The target is a type II toxin-antitoxin system mRNA interferase toxin of the RelE/StbE family, from Bacteria candidate phyla.

Target sequence: MKIISIKISSHYAKTFDCLPQRAQRKAIEKIKVFQENPFDLSLRTHPLSGKEYKTWAFWIDFRYRIKFFFLSEREVLFLEAGTHSIYK

Starting nanobody, numbered sequentially along the chain: QVQLVESGGGLVQAGGSLRLSCAASERPISDYTMGWFRQAPGKEREFVAAISRSGGSTDYADSVKGRFTISRDNNKNTISLQMNSLKPEDTAVYYCAASDLVIESSRENFYDHWGQGTQVTVSS

The predicted pose of the binder on its target:
């Protein structure tokens, strides 16, 4: 299941910019994996609490995550990047 | 790996127009989000424009919005930058770039493949 469209929110753009440079580089690599298969095991993609909004996250690394939701089977919106505190 | 070659640069008087072209080989550009960047002497490389894989979405730096137009022709494996109402401040080496991401971005680190650049000089 290949993702063909990633939309970003202004909040995502701001939070991505706040990541350390090494985390930004790792995020770019993980987004490439995500585009090919959002459920690739290396991403640890999982639903978040309160699944009413179909909110999900995947790992950049142990510390950092990207929060998103599916707009369709092949289209997503990135909501926020940061530590696991973004799960709030 | 996709290879990118820019052309169409040159010397032009202020107020004039130029059309830059970027030819891709080895891979179809339909696989890539594409962008143009530029670098003036003594300055950091800066974002100019980006276009989605389908061509349905574009983004521009504020300094060029309304004057420059990015376009793509996936059948010819090219992208173009139409530059109108040129100013001396537009003088720079212009680079074509391609990203494996489906995200349009003004960030250099989102682009994986770069051309060697073409010089644009705008005289007053």
């Amino acid at each position: 299941m290949k993702i063909i469209s990633i939309k970003i929110s202004s909040h995502y753009a701001k939070t991505f910019d706040c990541l350390p440079q090494r985390a930004q580089r790792k995020a770019i690599e993980k987004i490439k994996v995500f585009q090919e298969n959002p459920f690739d095991l290396s991403l640890r993609t999982h639903p978040l609490s309160g699944k009413e909004y179909k909110t999900w996250a995947f790992w950049i690394d142990f510390r950092y995550r990207i929060k998103f939701f599916f707009l369709s089977e092949r289209e997503v919106l990135f909501l926020e990047a940061g530590t696991h505190s973004i799960y709030k | 790996q996709v290879q990118l070659v820019e052309s169409g640069g040159g010397l032009v008087q202020a107020g004039g127009s130029l059309r830059l072209s970027c030819a891709a080989s080895e891979r179809p550009i339909s696989d890539y989000t594409m962008g143009w960047f530029r670098q003036a002497p003594g300055k950091e490389r800066e974002f100019v424009a980006a276009i989605s894989r389908s061509g349905g979405s574009t983004d521009y730096a504020d300094s060029v919005k309304g004057r420059f137009t990015i376009s793509r022709d996936n059948n010819k494996n090219t992208i173009s930058l139409q530059m109108n109402s040129l100013k001396p401040e537009d003088t720079a080496v212009y680079y074509c770039a391609a990203s494996d991401l489906v995200i349009e971005s003004s960030r250099e680190n989102f682009y994986d493949h770069w051309g060697q650049g073409t010089q644009v000089t705008v005289s007053s």

All structures and binding effects here are inferred by computation, not observed in experiments.

## Step 1: Position 109

We begin with leucine in place of Asn109, a residue of the binder's CDR3 loop that rests against the target's Ile28. Carrying this mutation, the binder is predicted to attach more firmly, and it becomes the best design so far.

Leucine keeps Ile28 and also reaches the target's Gln24 and Arg25, while the binder's Leu101 and Ile103 gain hydrophobic contacts. A nonpolar side chain probably suits Ile28 and the carbon stems of its helical neighbors better than an amide does.

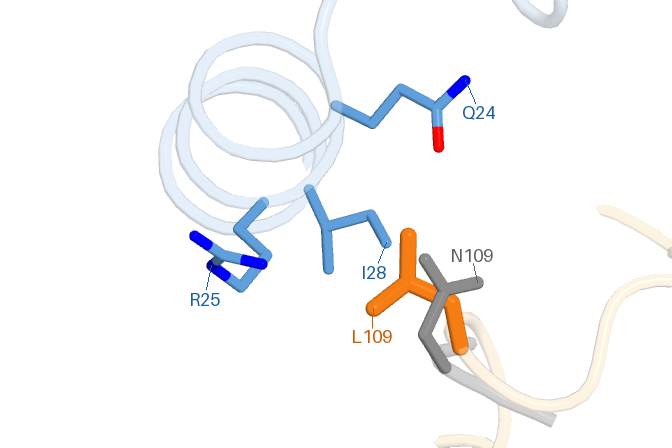
Leucine in place of Asn109 near target Gln24, Arg25 and Ile28, with the old side chain gray, the new one orange and target residues blue. Each close-up shows one of several predicted models, with close polar atoms joined by dashes; the description keeps to bonds found in a majority of the models.

## Step 2: Position 53

Next comes lysine in place of Arg53, a CDR2 residue that only grazes the target's Gln35. The prediction is a poorer binder than the best design so far, so arginine stays.

Lysine makes no lasting contact. It keeps the charge but has less reach, although so faint a contact explains little.

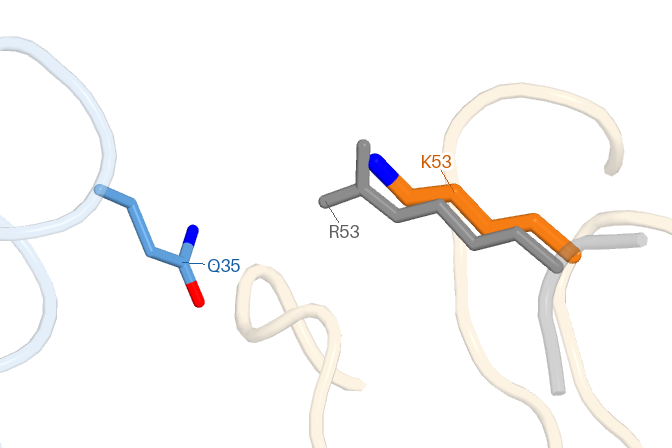
Lysine in place of Arg53, with target Gln35.

## Step 3: Positions 100 and 109

This step pairs phenylalanine in place of Asp100 with asparagine in place of Leu109. Asp100 forms a salt bridge with the target's Lys32 and a backbone hydrogen bond to Gln35; Leu109 touches its Gln24, Arg25 and Ile28. The variant's computed affinity is far lower, and both mutations are dropped.

Phenylalanine keeps the hydrogen bond but cannot form the salt bridge, and asparagine gives up the contacts won in step 1. Either loss could matter, and their shares cannot be separated.

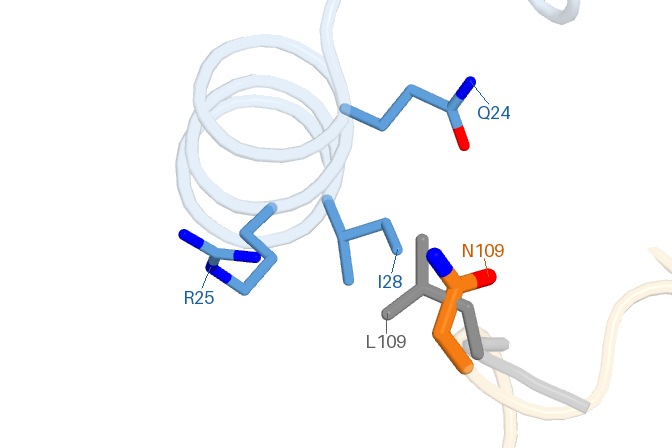
Asparagine in place of Leu109, with target Gln24, Arg25 and Ile28.

## Step 4: Position 102

Now consider proline in place of the binder's Val102, which lies against the target's Ile4, Ser5, Ile6 and Gln35 and makes a backbone hydrogen bond to Gln35. With proline, the binder is expected to attach far less firmly. Valine stays.

Proline touches the same residues, but the backbone bond to Gln35 gives way to one with Ile6. The binder's Asp100 also loses its bond to Gln35, and Leu101 and Ile103 shed hydrophobic contacts. Proline's rigid ring and lack of an amide hydrogen probably reshape this stretch of loop.

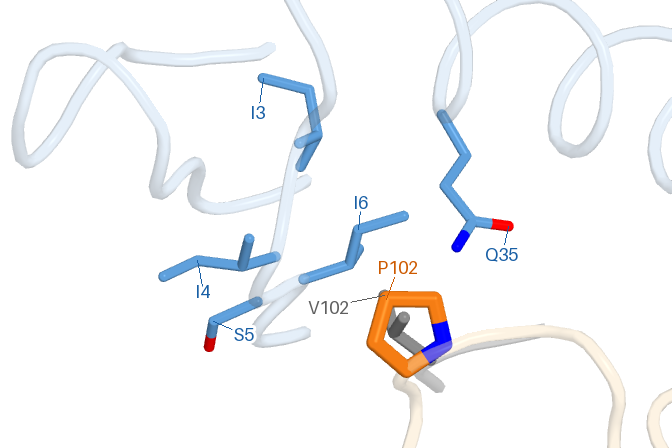
Proline in place of Val102, with target Ile3, Ile4, Ser5, Ile6 and Gln35.

## Step 5: Position 103

The mutation is phenylalanine in place of the binder's Ile103, which sits among the target's Ile6, Ile8, Ile31 and Phe78. The result is likely a better binder, by prediction, and it becomes the best design so far.

The ring touches only Ile6 and Ile8, and the binder's Leu101 loses the target's Ile28. A broad aromatic face may cover these strand isoleucines well, but the contacts alone do not explain the gain.

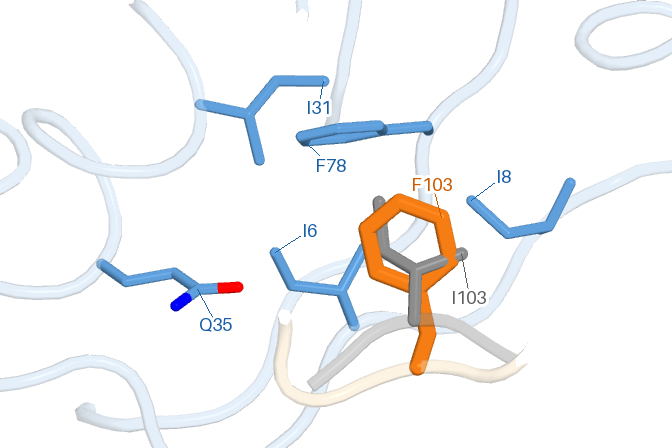
Phenylalanine in place of Ile103, with target Ile6, Ile8, Ile31, Gln35 and Phe78.

## Step 6: Position 110

Here we have glutamate in place of the binder's Phe110, which leans on the target's Phe16 and Ile28. The variant's modelled affinity is about the same as that of the best design so far, and it is not adopted.

Glutamate keeps Ile28 but loses Phe16. The binder's Arg107 takes over that contact, trading a hydrogen bond with the target's Gln24 for one with the backbone of Ala13. This rearrangement may compensate for the missing ring.

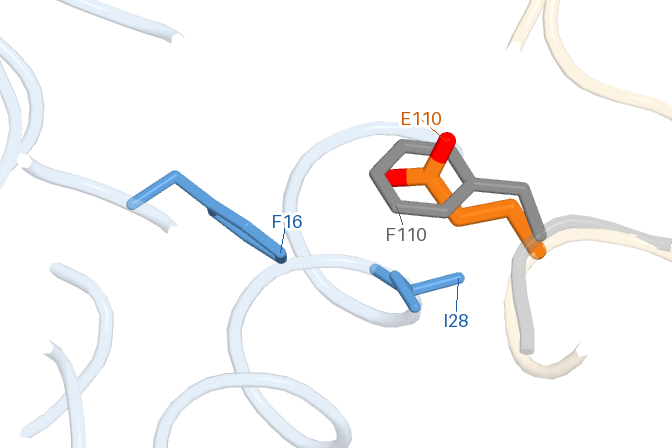
Glutamate in place of Phe110, with target Phe16 and Ile28.

## Step 7: Positions 100 and 110

Glutamate in place of Asp100 joins glutamate in place of Phe110. Asp100 engages the target's Lys32 and Gln35, and Phe110 its Phe16 and Ile28. Carrying both, the binder is predicted to attach with roughly equal firmness, and neither is kept.

Glu100 preserves the salt bridge and the backbone hydrogen bond, and the binder's Arg107 again moves onto Phe16. In this setting, the longer acid seems able to do aspartate's job.

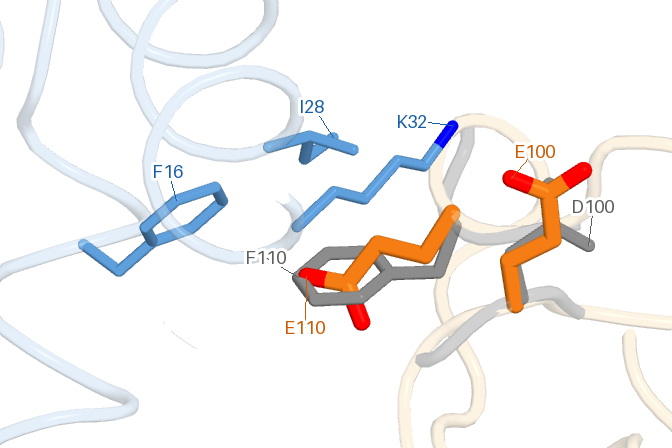
Glutamate in place of both Asp100 and Phe110, with target Phe16, Ile28 and Lys32.

## Step 8: Position 103

Take leucine in place of the binder's Phe103, which covers the target's Ile6 and Ile8. This is likely a poorer binder, going by the prediction, so phenylalanine remains.

Leucine touches Ile6 alone. Both side chains are hydrophobic, so the difference probably lies in size and shape.

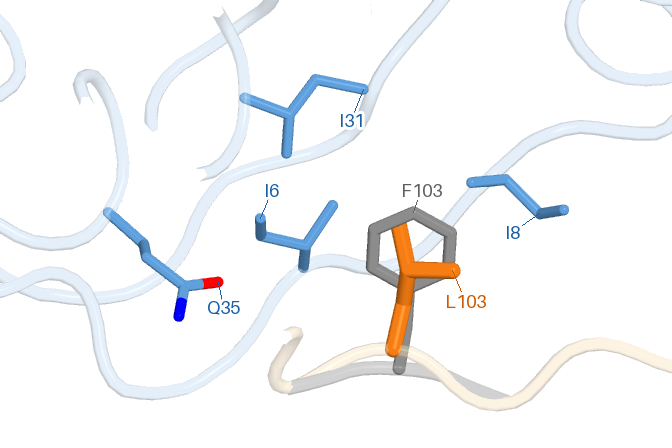
Leucine in place of Phe103, with target Ile6, Ile8, Ile31 and Gln35.

## Step 9: Positions 105 and 109

This step combines alanine in place of Ser105 with asparagine in place of Leu109. Ser105 has no stable contact with the target, while Leu109 rests on its Ile28. Computed affinity is far lower than for the best design so far, and the pair is discarded.

Ala105 also stays clear of the target. Asparagine keeps Ile28 and hydrogen-bonds to Gln24, but the binder's Arg107 loses its own bond to Gln24, and Leu101 loses the target's Lys32. Step 1 makes asparagine the natural suspect, though it is not isolated here.

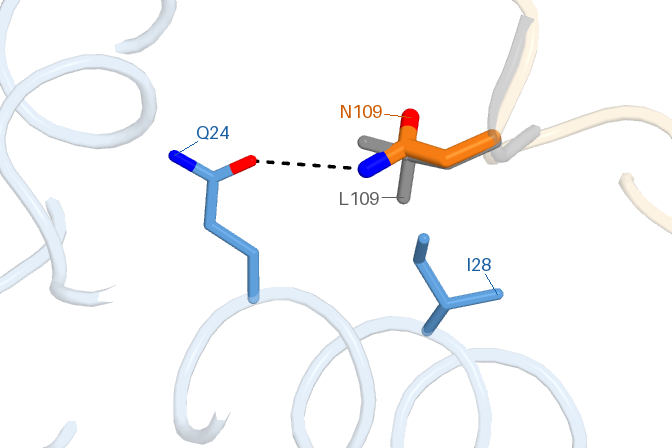
Asparagine in place of Leu109, with target Gln24 and Ile28.

## Step 10: Positions 105 and 110

Now alanine in place of Ser105 accompanies glutamate in place of Phe110. The serine makes no steady contact; the phenylalanine touches the target's Phe16 and Ile28. With these mutations, the binder is expected to attach more firmly, and both enter the best design so far.

The contacts change as in step 6, with Glu110 on Ile28 and the binder's Arg107 on the target's Phe16 and Ala13. Since glutamate alone made little difference, alanine appears to tip the balance in its company. Ala105 gains no contact, so it may act through the loop's shape.

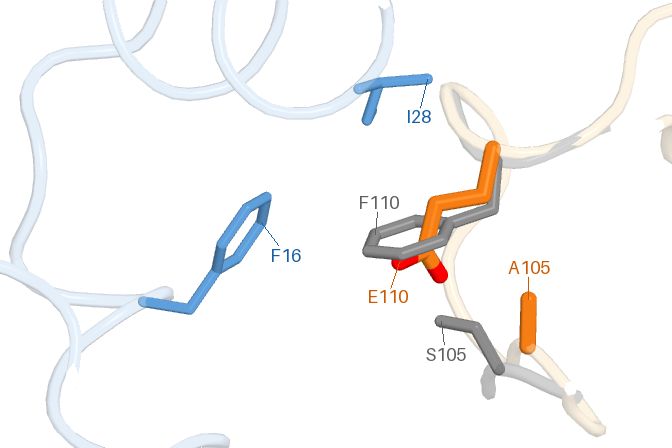
Glutamate in place of Phe110 and alanine in place of Ser105, with target Phe16 and Ile28.

## Step 11: Position 53

We return to CDR2 with histidine in place of Arg53, which brushes the target's Gln35. The prediction points to a poorer binder, and arginine is retained.

Histidine makes only a glancing contact with the target's Ile4. Like lysine, it is shorter than arginine and lacks its guanidinium group, but these marginal contacts leave the reason uncertain.

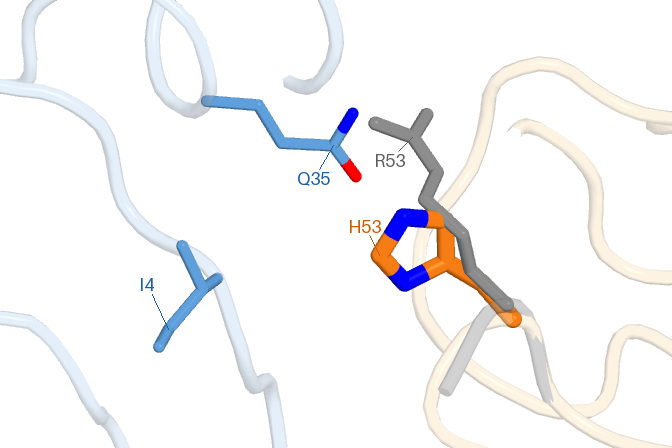
Histidine in place of Arg53, with target Ile4 and Gln35.

## Step 12: Position 101

The mutation is tryptophan in place of the binder's Leu101, which nestles against the target's Ile31 and Lys32. The variant's predicted affinity is far lower, so leucine stays.

No reliable bound arrangement emerges, so new contacts cannot be read. The bulky indole may simply not fit against this helix.

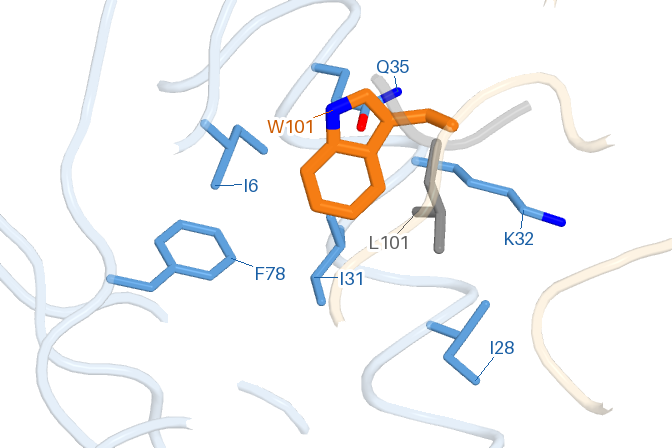
Tryptophan in place of Leu101, overlaid on the earlier design's pose, with target Ile6, Ile28, Ile31, Lys32, Gln35 and Phe78.

## Step 13: Position 110

Next is glutamine in place of the binder's Glu110, which touches the target's Ile28. Carrying glutamine, the binder is predicted to attach far less firmly, and glutamate is kept.

The complex cannot be modelled with confidence. The side chains are similar in shape, which points to the lost charge, perhaps a help in positioning the binder's Arg107. Yet uncharged phenylalanine served earlier, possibly by touching the target's Phe16 itself, so charge is not the only solution.

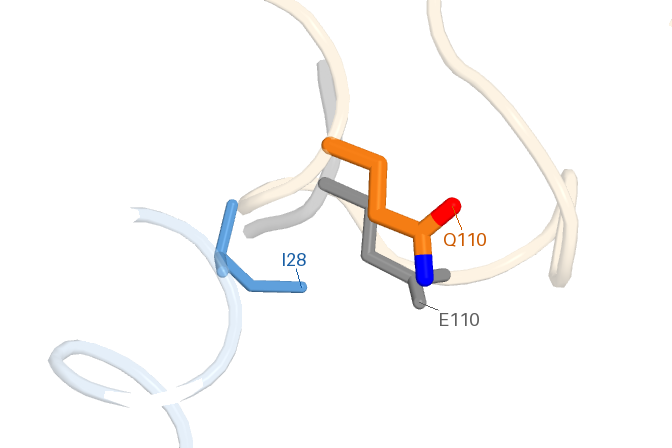
Glutamine in place of Glu110, with target Ile28.

## Step 14: Positions 101 and 102

Here glycine in place of Leu101 comes with arginine in place of Val102. The leucine contacts the target's Ile31 and Lys32, and the valine its Ile4, Ser5, Ile6 and Gln35. The prediction is a far poorer binder, and neither mutation is carried forward.

The binder's placement becomes uncertain. Glycine removes a hydrophobic side chain and loosens the backbone, while arginine brings charge to a largely nonpolar patch. Either could be responsible.

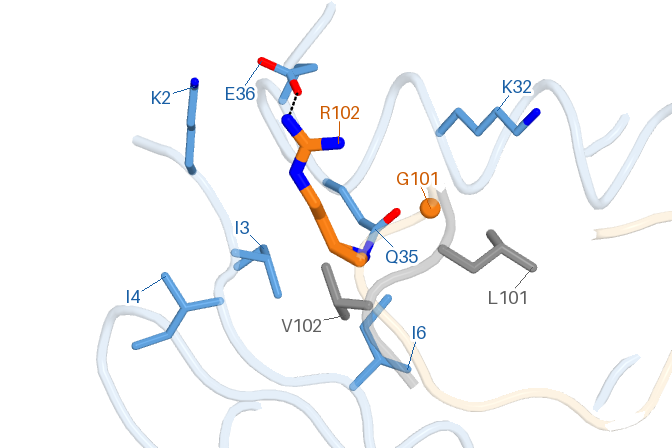
Glycine in place of Leu101 and arginine in place of Val102, with target Lys2, Ile3, Ile4, Ile6, Lys32, Gln35 and Glu36.

## Step 15: Positions 101 and 107

Consider arginine in place of Leu101 with tryptophan in place of Arg107. Leu101 touches the target's Ile31 and Lys32; Arg107 lies on its Phe16, hydrogen-bonds to the Ala13 backbone and forms a salt bridge with Asp17. Computed affinity is far lower than for the best design so far, which stands.

There is no trustworthy structure to inspect. Arginine could be repelled by Lys32, and tryptophan cannot form the salt bridge, but we cannot apportion the loss.

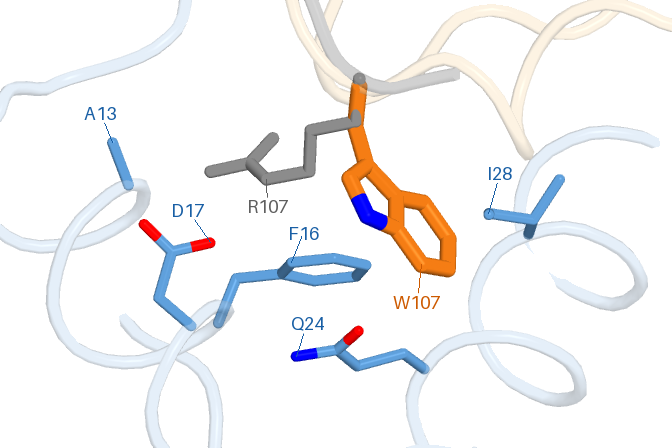
Tryptophan in place of Arg107, overlaid on the earlier design's pose, with target Ala13, Phe16, Asp17, Gln24 and Ile28.

## Step 16: Position 103

This step puts isoleucine in place of the binder's Phe103, which spans the target's Ile6 and Ile8. With the original residue restored, the binder is expected to attach far less firmly. Phenylalanine stays.

Isoleucine now touches only Ile6, as leucine did. Because it reached Ile8 in an earlier design, its fit probably depends on the rest of the loop. The ring is favored in both settings.

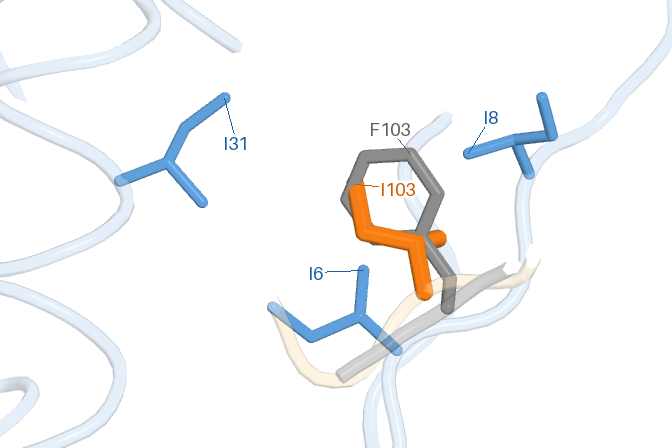
Isoleucine in place of Phe103, with target Ile6, Ile8 and Ile31.

## Step 17: Position 100

Now take glutamate in place of the binder's Asp100, which rests against the target's Lys32 and makes a backbone hydrogen bond to Gln35. This is likely a far poorer binder, by prediction, so aspartate remains.

Glutamate holds no lasting contact. It was tolerated in step 7, whose variant differs only in having serine at binder position 105. The loop with alanine may leave less room for a longer acid: even a conservative mutation depends on context.

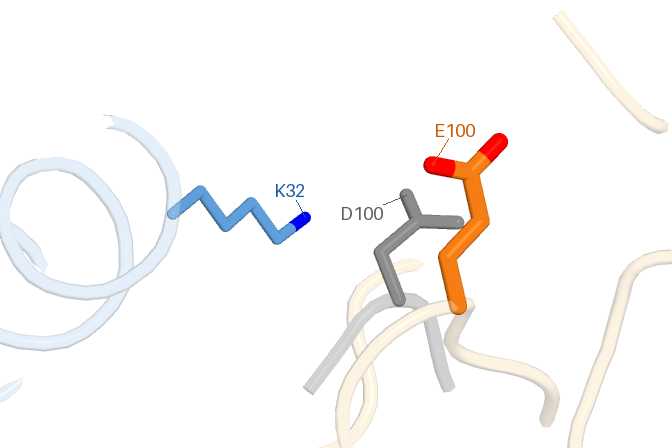
Glutamate in place of Asp100, with target Lys32.

## Step 18: Position 112

The mutation is leucine in place of the binder's Asp112, which forms a salt bridge with the target's Lys32. The variant's predicted affinity is far lower, and aspartate is kept.

No dependable binding position is found. Leucine cannot pair with the lysine, so the lost salt bridge is a plausible cause.

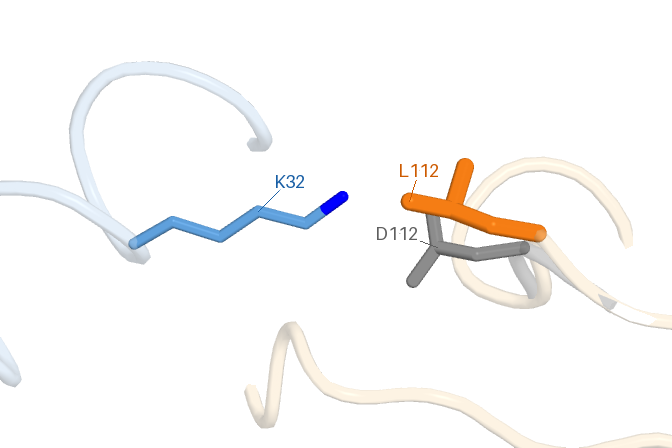
Leucine in place of Asp112, overlaid on the earlier design's pose, with target Lys32.

## The design and its target

The best design overall comes from step 10 and carries Phe103, Ala105, Leu109 and Glu110. It is predicted to bind far better than the starting nanobody, with a confidently modelled interface.

Final sequence: QVQLVESGGGLVQAGGSLRLSCAASERPISDYTMGWFRQAPGKEREFVAAISRSGGSTDYADSVKGRFTISRDNNKNTISLQMNSLKPEDTAVYYCAASDLVFEASRELEYDHWGQGTQVTVSS

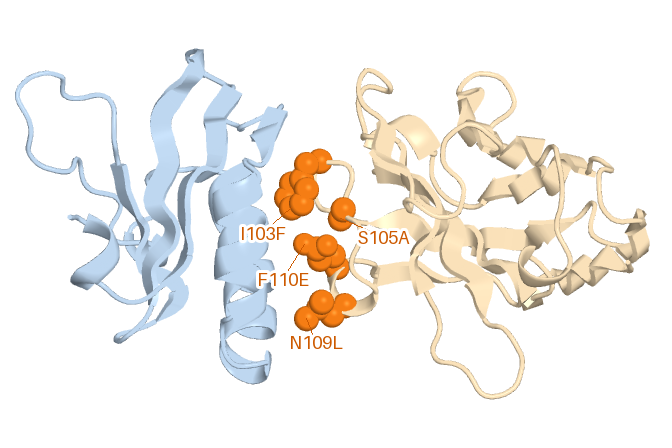
The final complex, with the target pale blue, the binder pale orange and side chains that differ from the start as orange spheres.

The predictions favor a CDR3 that lays well-fitted hydrophobic side chains across the target's strand and helix. That means binder Leu101 against target Ile31 and Lys32, Val102 along target Ile4 to Ile6, Phe103 over target Ile6 and Ile8, and Leu109 against target Gln24 and Ile28.

Around this core, they favor aspartates at binder positions 100 and 112 beside the target's Lys32. Arg107 reaches the target's Ala13, Phe16 and Asp17, though it was never changed alone. Glu110 is favored together with Ala105, and arginine is preferred at position 53 despite its slight contact.

In the binder, the predictions argue against tryptophan at 101, proline at 102, smaller aliphatic residues at 103, asparagine at 109 and leucine at 112. They also discourage seemingly mild swaps in the final loop, namely glutamate at 100 and glutamine at 110.